Student: How does a binder grip a surface that mixes greasy side chains, exposed backbone and a few charges? That is the problem at this site on cobalt-precorrin 5A hydrolase from Azospirillaceae.

The target is: MVGRPLIAGIGCRRGTSLAALSSALNDALANADRTRVDLTALASWTGKGDEPGLLALAEGWGLPLHLLDSDALTAQPVSQPSAAVTTLTGLPSVAEAAARATAGPNARPLLPRHVVGGVVVALVEGT

The starting nanobody is: EVQLVESGGGLVQTGDSLRLSCAASGSSLPFDHMAWFRQAPGKQRELVARVSLSGSTLYADFAKVRFTISRDTAKQTVYLQMSSLRPEDTAVYYCAVQLSIYRYWGQGTQVTVSS

Modelled complex:
């Protein structure tokens, strides 16, 4: 049986700890009435590809990490752009855009923007 | 369609060993990851171990010493060797395989460890 893929898009500052990332992701999942097992992938911007916390999150949770470049992110229709993210990356919302780019067209946003401890999480369901 | 068939579960005594197998069919592409999860009554399903196509492994803390995951990519089969079993290992064990963002689940096989 295949369930619909659930993608967590992550936006964070450089140097964000595994603990902060884990806390934000757990809180976002709870807010969307989902569990860790429901997640099938993590997504973020290629500029975060060397972040130790994010890499450790992916490894510890057993999830592939999909890194999207700026072109893929700017192509996404996002619900709630962020000025702070735009300033850092030139992009309106890394978390939601990365999750949507990974989930594919017709993706359903379960939680377009959730912020805990400076970490932005978006939860998007694919088809 | 991807289909998974688990086998090897059963009732065993504390300290026994068991080997679980899961054969996957329905994909011409090798799976990015193959994994075992478990779920005890009243608990959330949790990862036991995962093995990537390159052979990299990840184990839950409770599994690191006592369990070994392996895969045979040619047969599209994943194994879990469980040693020194304890009553708290009693659970339904689920095989899972991943291709890109899609995860496929087996029906589960019961492992019961009596004291």
């Amino acid at each position: 049986m295949v369930g619909r893929p659930l993608i967590a898009g992550i936006g964070c500052r450089r140097g964000t700890s595994l603990a902060a990332l884990s806390s934000a992701l757990n809180d976002a999942l709870a807010n969307a009435d989902r569990t860790r097992v429901d997640l099938t992938a993590l997504a973020s911007w290629t500029g975060k590809g060397d972040e130790p916390g994010l890499l450790a999150l992916a490894e510890g949770w057993g999830l592939p990490l999909h890194l999207l470049d700026s072109d893929a992110l700017t192509a996404q229709p996002v619900s709630q752009p962020s000025a702070a993210v735009t300033t850092l990356t030139g992009l309106p919302s890394v978390a939601e855009a990365a999750a949507r780019a990974t989930a594919g067209p017709n993706a359903r946003p379960l939680l377009p923007r959730h912020v805990v401890g400076g970490v932005v999480v978006a939860l998007v369901e694919g088809t | 369609e991807v289909q998974l068939v688990e086998s090897g579960g059963g009732l065993v005594q504390t300290g026994d060993s068991l080997r679980l197998s899961c054969a996957a069919s329905g994909s011409s592409l090798p799976f990015d990851h193959m994994a075992w999860f478990r779920q005890a009554p009243g608990k959330q399903r949790e990862l036991v171990a995962r093995v990537s196509l390159s052979g990299s492994t990840l184990y839950a803390d409770f599994a690191k010493v006592r369990f070994t995951i392996s895969r045979d990519t040619a047969k599209q089969t994943v194994y879990l060797q469980m040693s020194s079993l304890r009553p708290e290992d009693t659970a339904v064990y689920y095989c899972a395989v991943q291709l890109s963002i899609y995860r496929y689940w087996g029906q589960g096989t019961q492992v019961t460890v009596s004291s």

Tutor: It has to cover the nonpolar parts while giving hydrogen-bond partners to the polar groups it buries. All the structures and binding outcomes we discuss come from computational prediction, not measurement. Numbering runs sequentially along each chain, without an antibody scheme.

Student: In the binder's CDR3, Ile101 sits against target Pro5, Ile7, His66, Thr102 and Ala103, its backbone hydrogen-bonded to Thr40. Binder Arg103 touches Thr40 and bonds to the target backbone at Val37 and Leu39. What does Ile101→Ser/Arg103→Ser do?

Tutor: The predicted effect is strongly negative, and no reliable bound arrangement emerges. Serine probably lacks the bulk and reach for those contacts, though this variant cannot apportion the blame.

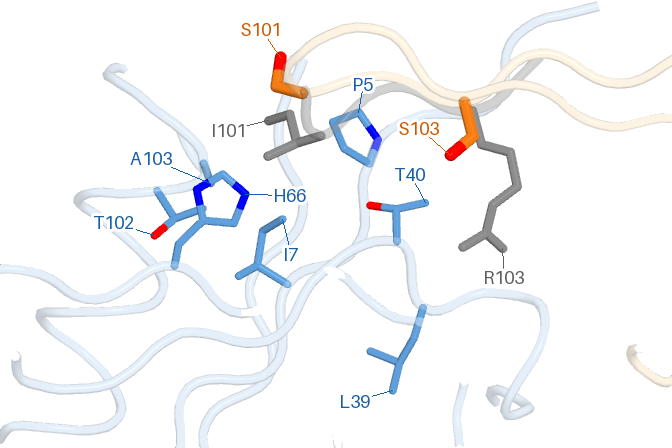
Ile101→Ser/Arg103→Ser is overlaid on the earlier pose, with old side chains gray, new ones orange, and target residues, including Pro5, Leu39 and Thr40, blue. Each close-up shows one of several predicted models, with close polar atoms joined by dashes; only those that persist from model to model count as bonds in the text.

Student: And Ile101→Ser alone, at that same cluster?

Tutor: It too is predicted to diminish binding greatly, leaving the placement uncertain. A small polar side chain seems a poor match for this largely nonpolar pocket. The starting sequence remains the working design.

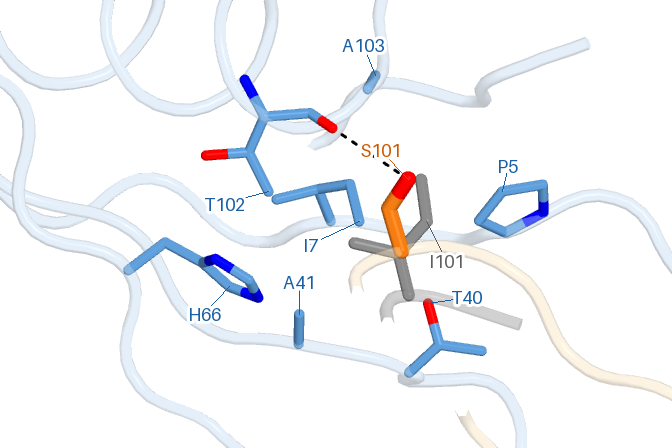
Ile101→Ser is shown among target Pro5, Ile7, His66 and Ala103.

Student: Binder His33 in CDR1 and Ser54 in CDR2 have no consistent target contact. What about His33→Gln/Ser54→Gly?

Tutor: This variant is expected to be a stronger binder and becomes the working design. Gln33 just grazes target Gly62 and Pro64, and Gly54 makes no lasting contact. That explains little, and neither change can be credited alone.

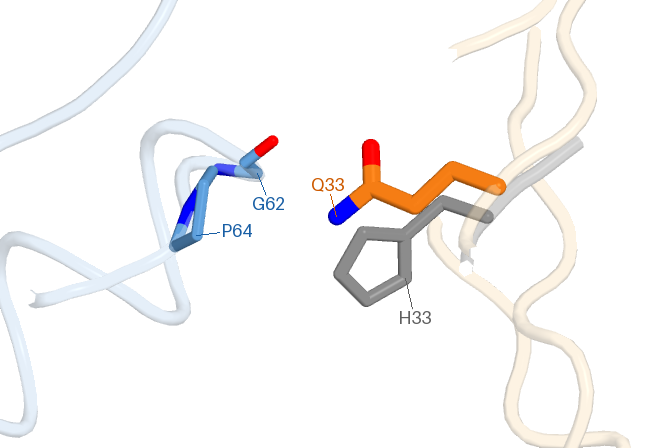
His33→Gln appears beside target Gly62 and Pro64.

Student: Tyr104 in CDR3 rests on target Val2. How does Tyr104→Phe fare?

Tutor: The predicted effect is negative, so tyrosine stays. Phenylalanine still meets Val2, and the contacts don't reveal why the hydroxyl matters.

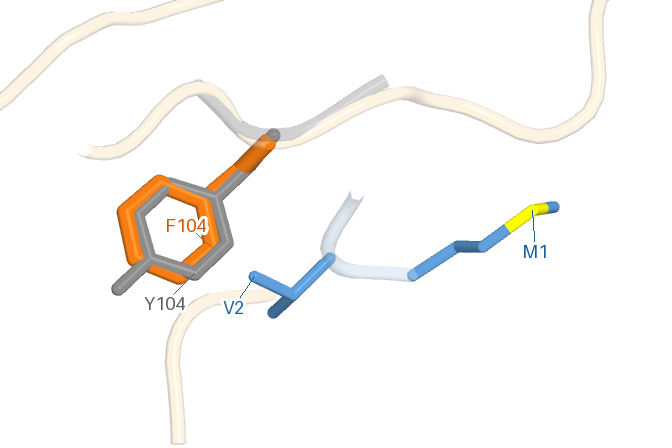
Tyr104→Phe is drawn with target Met1 and Val2.

Student: Its neighbor Tyr102 lies against target Pro5. What happens with Tyr102→Ser?

Tutor: A much weaker binder is expected, with no dependable docking. Aromatic rings stack well on proline, and serine presumably cannot replace that surface.

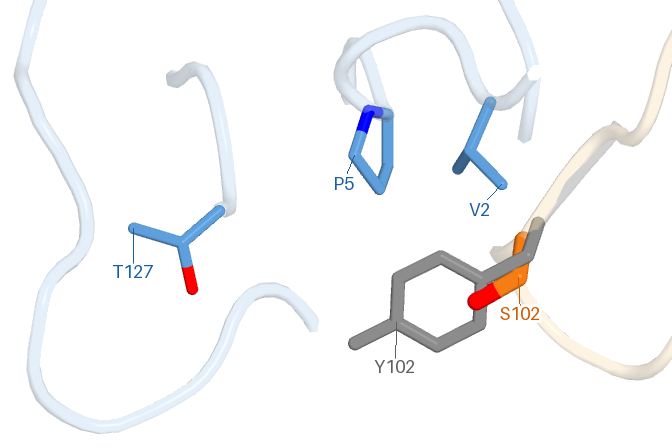
Tyr102→Ser is shown near target Val2, Pro5 and Thr127.

Student: Gln98 in CDR3 hydrogen-bonds to the backbone of target Thr40. What of Gln98→Thr?

Tutor: That is predicted to diminish binding sharply, and the nanobody finds no convincing position. Threonine may be too short either to keep the bond or to compensate through packing.

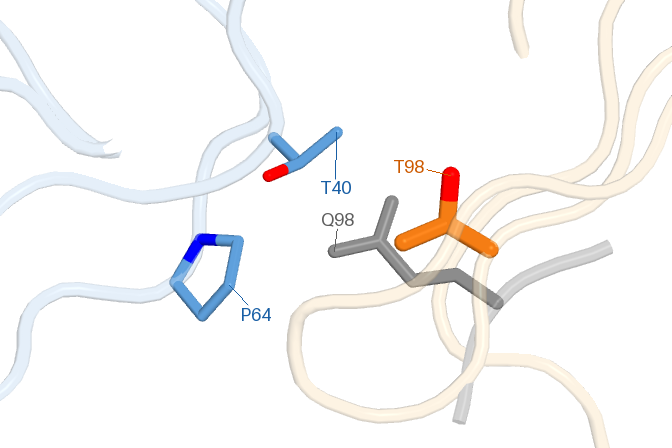
Gln98→Thr appears with target Thr40 and Pro64.

Student: Back at binder Ile101, in the pocket by target Pro5 and Ile7, what does Ile101→Gly do?

Tutor: Its predicted effect is very negative, with no trustworthy model of the complex. Glycine would leave the pocket empty and may also loosen the loop.

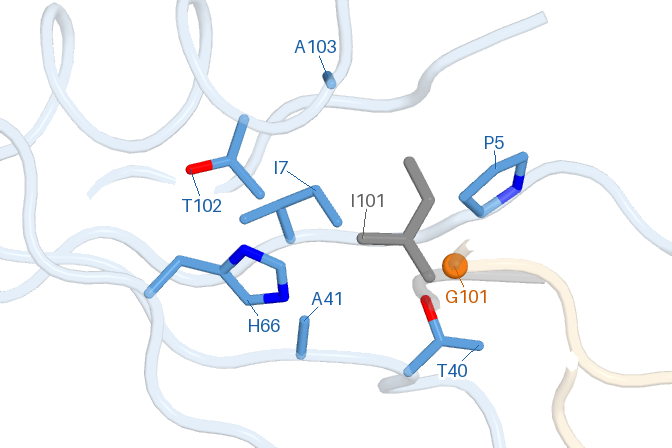
Ile101→Gly is overlaid on the earlier pose among target Pro5, Ile7 and His66.

Student: And Tyr102→Ile, where the binder's ring meets target Pro5?

Tutor: It is expected to be a far weaker binder, although isoleucine still touches Pro5. Together with the serine result, this suggests that tyrosine's shape or hydroxyl supplies something that greasiness alone cannot. The working design still carries only His33→Gln/Ser54→Gly.

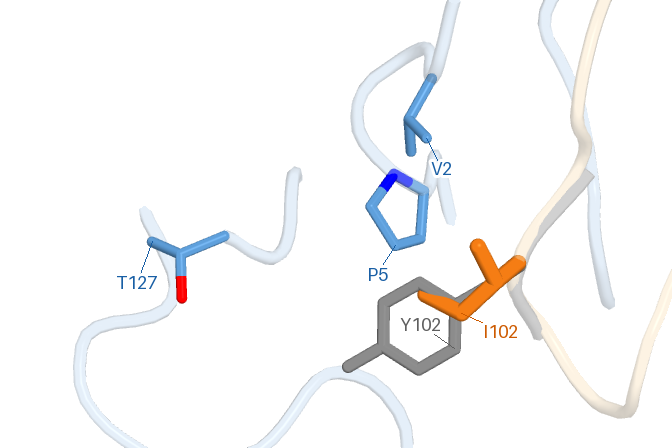
Tyr102→Ile is drawn beside target Val2, Pro5 and Thr127.

Student: What about Gln98→Ile, replacing the binder's hydrogen-bond partner for the target's Thr40 backbone?

Tutor: This is predicted to boost binding and is carried forward. Ile98 nestles against target Thr40 and Pro64. It is branched like threonine but longer and nonpolar, so packing plausibly makes up for the lost bond.

The nanobody also shifts. Binder Asp32 meets target Pro64, binder Leu47 meets target Val37, and binder Arg50 approaches target Arg36. Meanwhile, binder Arg50, Ile101 and Trp105 lose their packing against target Gly62, Thr102 and Val37, respectively. The gain may therefore not be purely local.

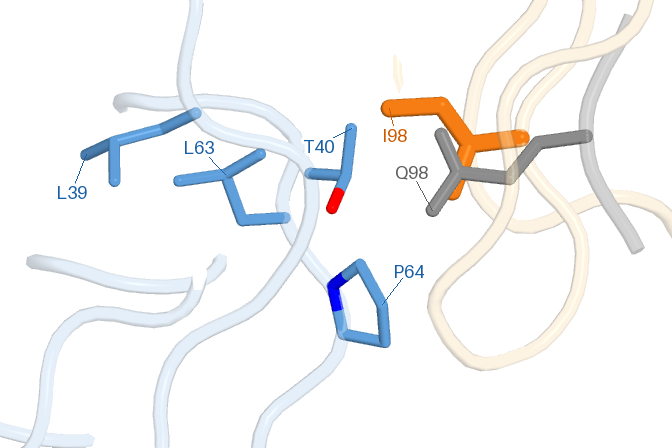
Gln98→Ile is shown with target Leu39, Thr40, Leu63 and Pro64.

Student: Besides lying near target Arg36, Arg50 in CDR2 now leans on target Trp61 and bonds to the backbone of Gly60 and Trp61. What follows from Arg50→Gln?

Tutor: The predicted effect is positive, and the change joins the working design. Gln50 keeps a hydrogen bond to the Trp61 backbone. Relief from repulsion between positive charges probably outweighs the contacts given up.

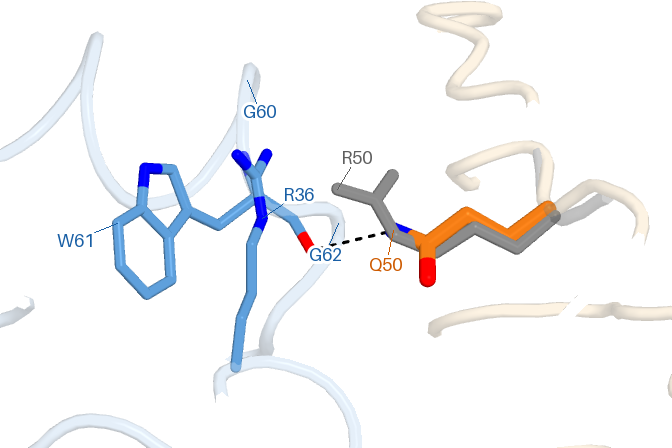
Arg50→Gln appears near target Arg36, Gly60, Trp61 and Gly62.

Student: Asp32 in CDR1 touches target Pro64. How does Asp32→Gly compare?

Tutor: It is predicted to diminish binding, so aspartate stays. Glycine has no stable contact there, and either lost packing or added flexibility could be responsible.

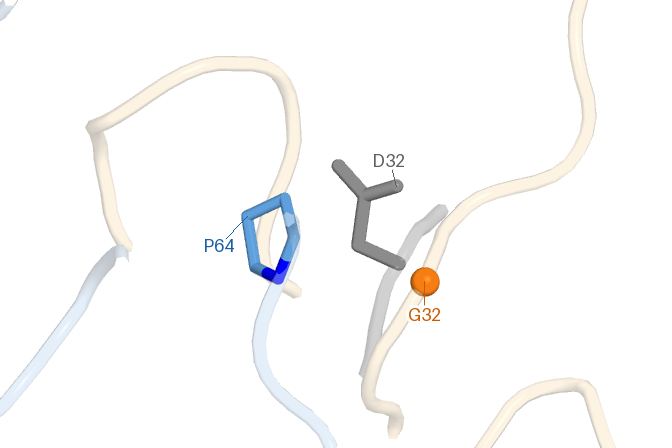
Asp32→Gly is drawn next to target Pro64.

Student: Gly55 in CDR2 brushes target Glu59, while binder Ile101 now contacts target Pro5, Ile7, Ala41, His66 and Ala103. What about Gly55→Lys/Ile101→Ala?

Tutor: The variant is expected to be a weaker binder and is set aside. Lys55 only skims Glu59, despite their opposite charges. Ala101 keeps the backbone bond to target Thr40 but loses the pocket contacts, which is the likelier cause, though the changes aren't separated.

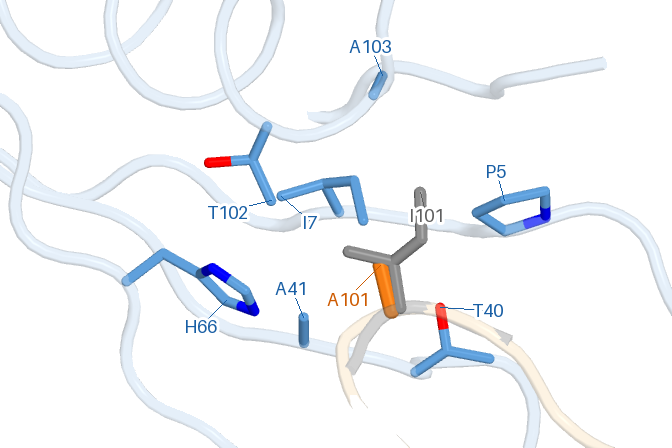
Ile101→Ala is shown among target Pro5, Ile7, Thr40 and His66.

Student: Ser52 in CDR2 hydrogen-bonds to target Glu59. What if it changes along with the pocket residue, in Ser52→Met/Ile101→Gly?

Tutor: The predicted effect is heavily negative, without a credible bound position. Methionine would give up serine's hydroxyl, but Ile101→Gly was already very damaging alone, so the role of Met52 is unclear.

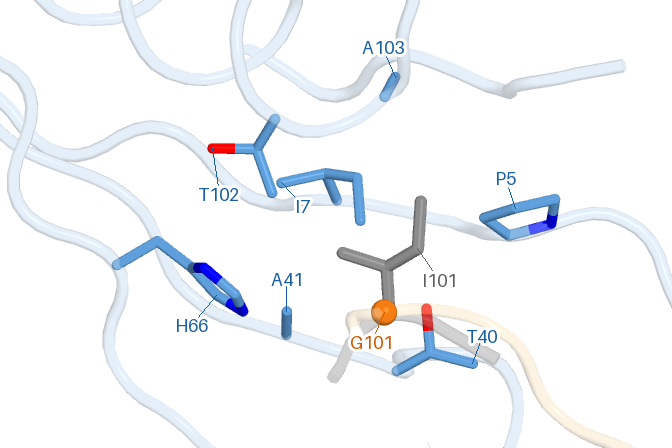
Ile101→Gly appears with target Pro5, Ile7, Ala41 and His66.

Student: Binder Gln33 now bonds to the backbone of target Gly62. What does Gln33→Tyr give?

Tutor: It is predicted to diminish binding markedly, so glutamine stays. Tyr33 spreads over target Gly62, Leu63 and Pro64. Binder Gln50 and Trp105 gain packing against target Gly62 and Val37, respectively, and binder Tyr102 bonds to the target's Thr127 backbone. However, binder Leu47 leaves Val37, and binder Gln50 and Ser52 lose their bonds to target Trp61 and Glu59. The bulky ring may pry apart a useful polar network.

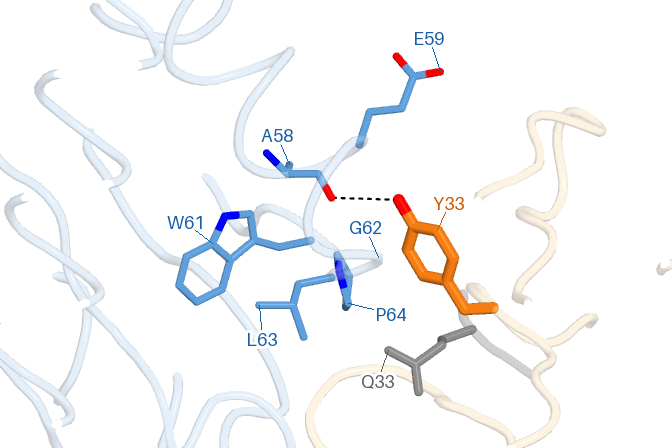
Gln33→Tyr is drawn with target Glu59, Trp61, Gly62, Leu63 and Pro64.

Student: Binder Arg103 bonds to the target backbone at Val37 and Leu39, and its own backbone pairs with that of target Gly3. What about Arg103→Gln?

Tutor: A far weaker binder is expected, with no well-defined docking. Glutamine can donate hydrogen bonds, but probably lacks the reach and charge that suit these backbone carbonyls.

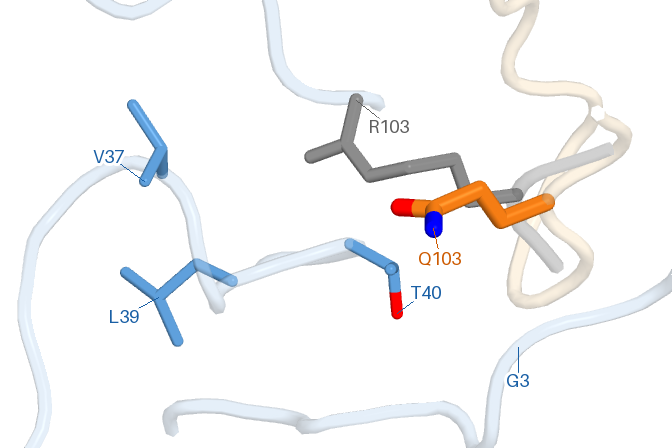
Arg103→Gln is overlaid on the earlier pose near target Gly3, Val37, Leu39 and Thr40.

Student: Which design comes out best overall?

Tutor: The one carrying His33→Gln/Arg50→Gln/Ser54→Gly/Gln98→Ile. It is expected to be a much stronger binder than the start, and its interface is modelled with confidence.

Its sequence is: EVQLVESGGGLVQTGDSLRLSCAASGSSLPFDQMAWFRQAPGKQRELVAQVSLGGSTLYADFAKVRFTISRDTAKQTVYLQMSSLRPEDTAVYYCAVILSIYRYWGQGTQVTVSS

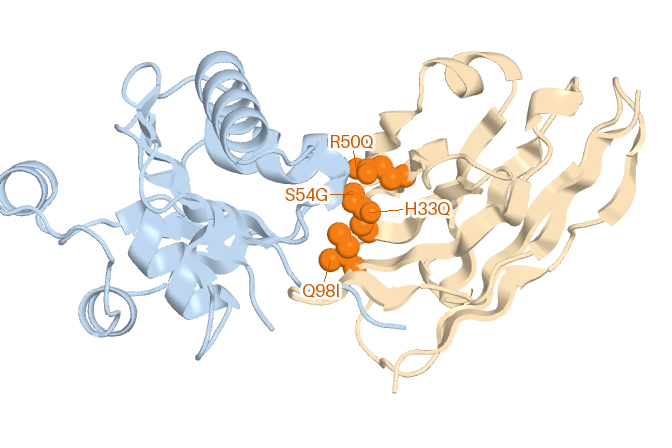
The whole final complex shows the target in pale blue and the binder in pale orange, with side chains that differ from the start as orange spheres.

Student: So what does this target want from a binder?

Tutor: The predictions favor an interface built around CDR3: isoleucine at 101 to fill the pocket by target Pro5 and Ile7, isoleucine at 98 against target Thr40 and Pro64, tyrosines at 102 and 104 over target Pro5 and Val2, and arginine at 103 reaching the target backbone. Around that core, they favor neutral glutamines at binder positions 33 and 50 for bonds to the target backbone, and Asp32 against target Pro64. Binder Ser52 and Ser56 also bond to target Glu59, though their value is not isolated.

They disfavor small side chains at 98 or 101, replacing either tyrosine or Arg103, glycine at 32, a bulky ring at 33, and a positive charge at 50 next to target Arg36.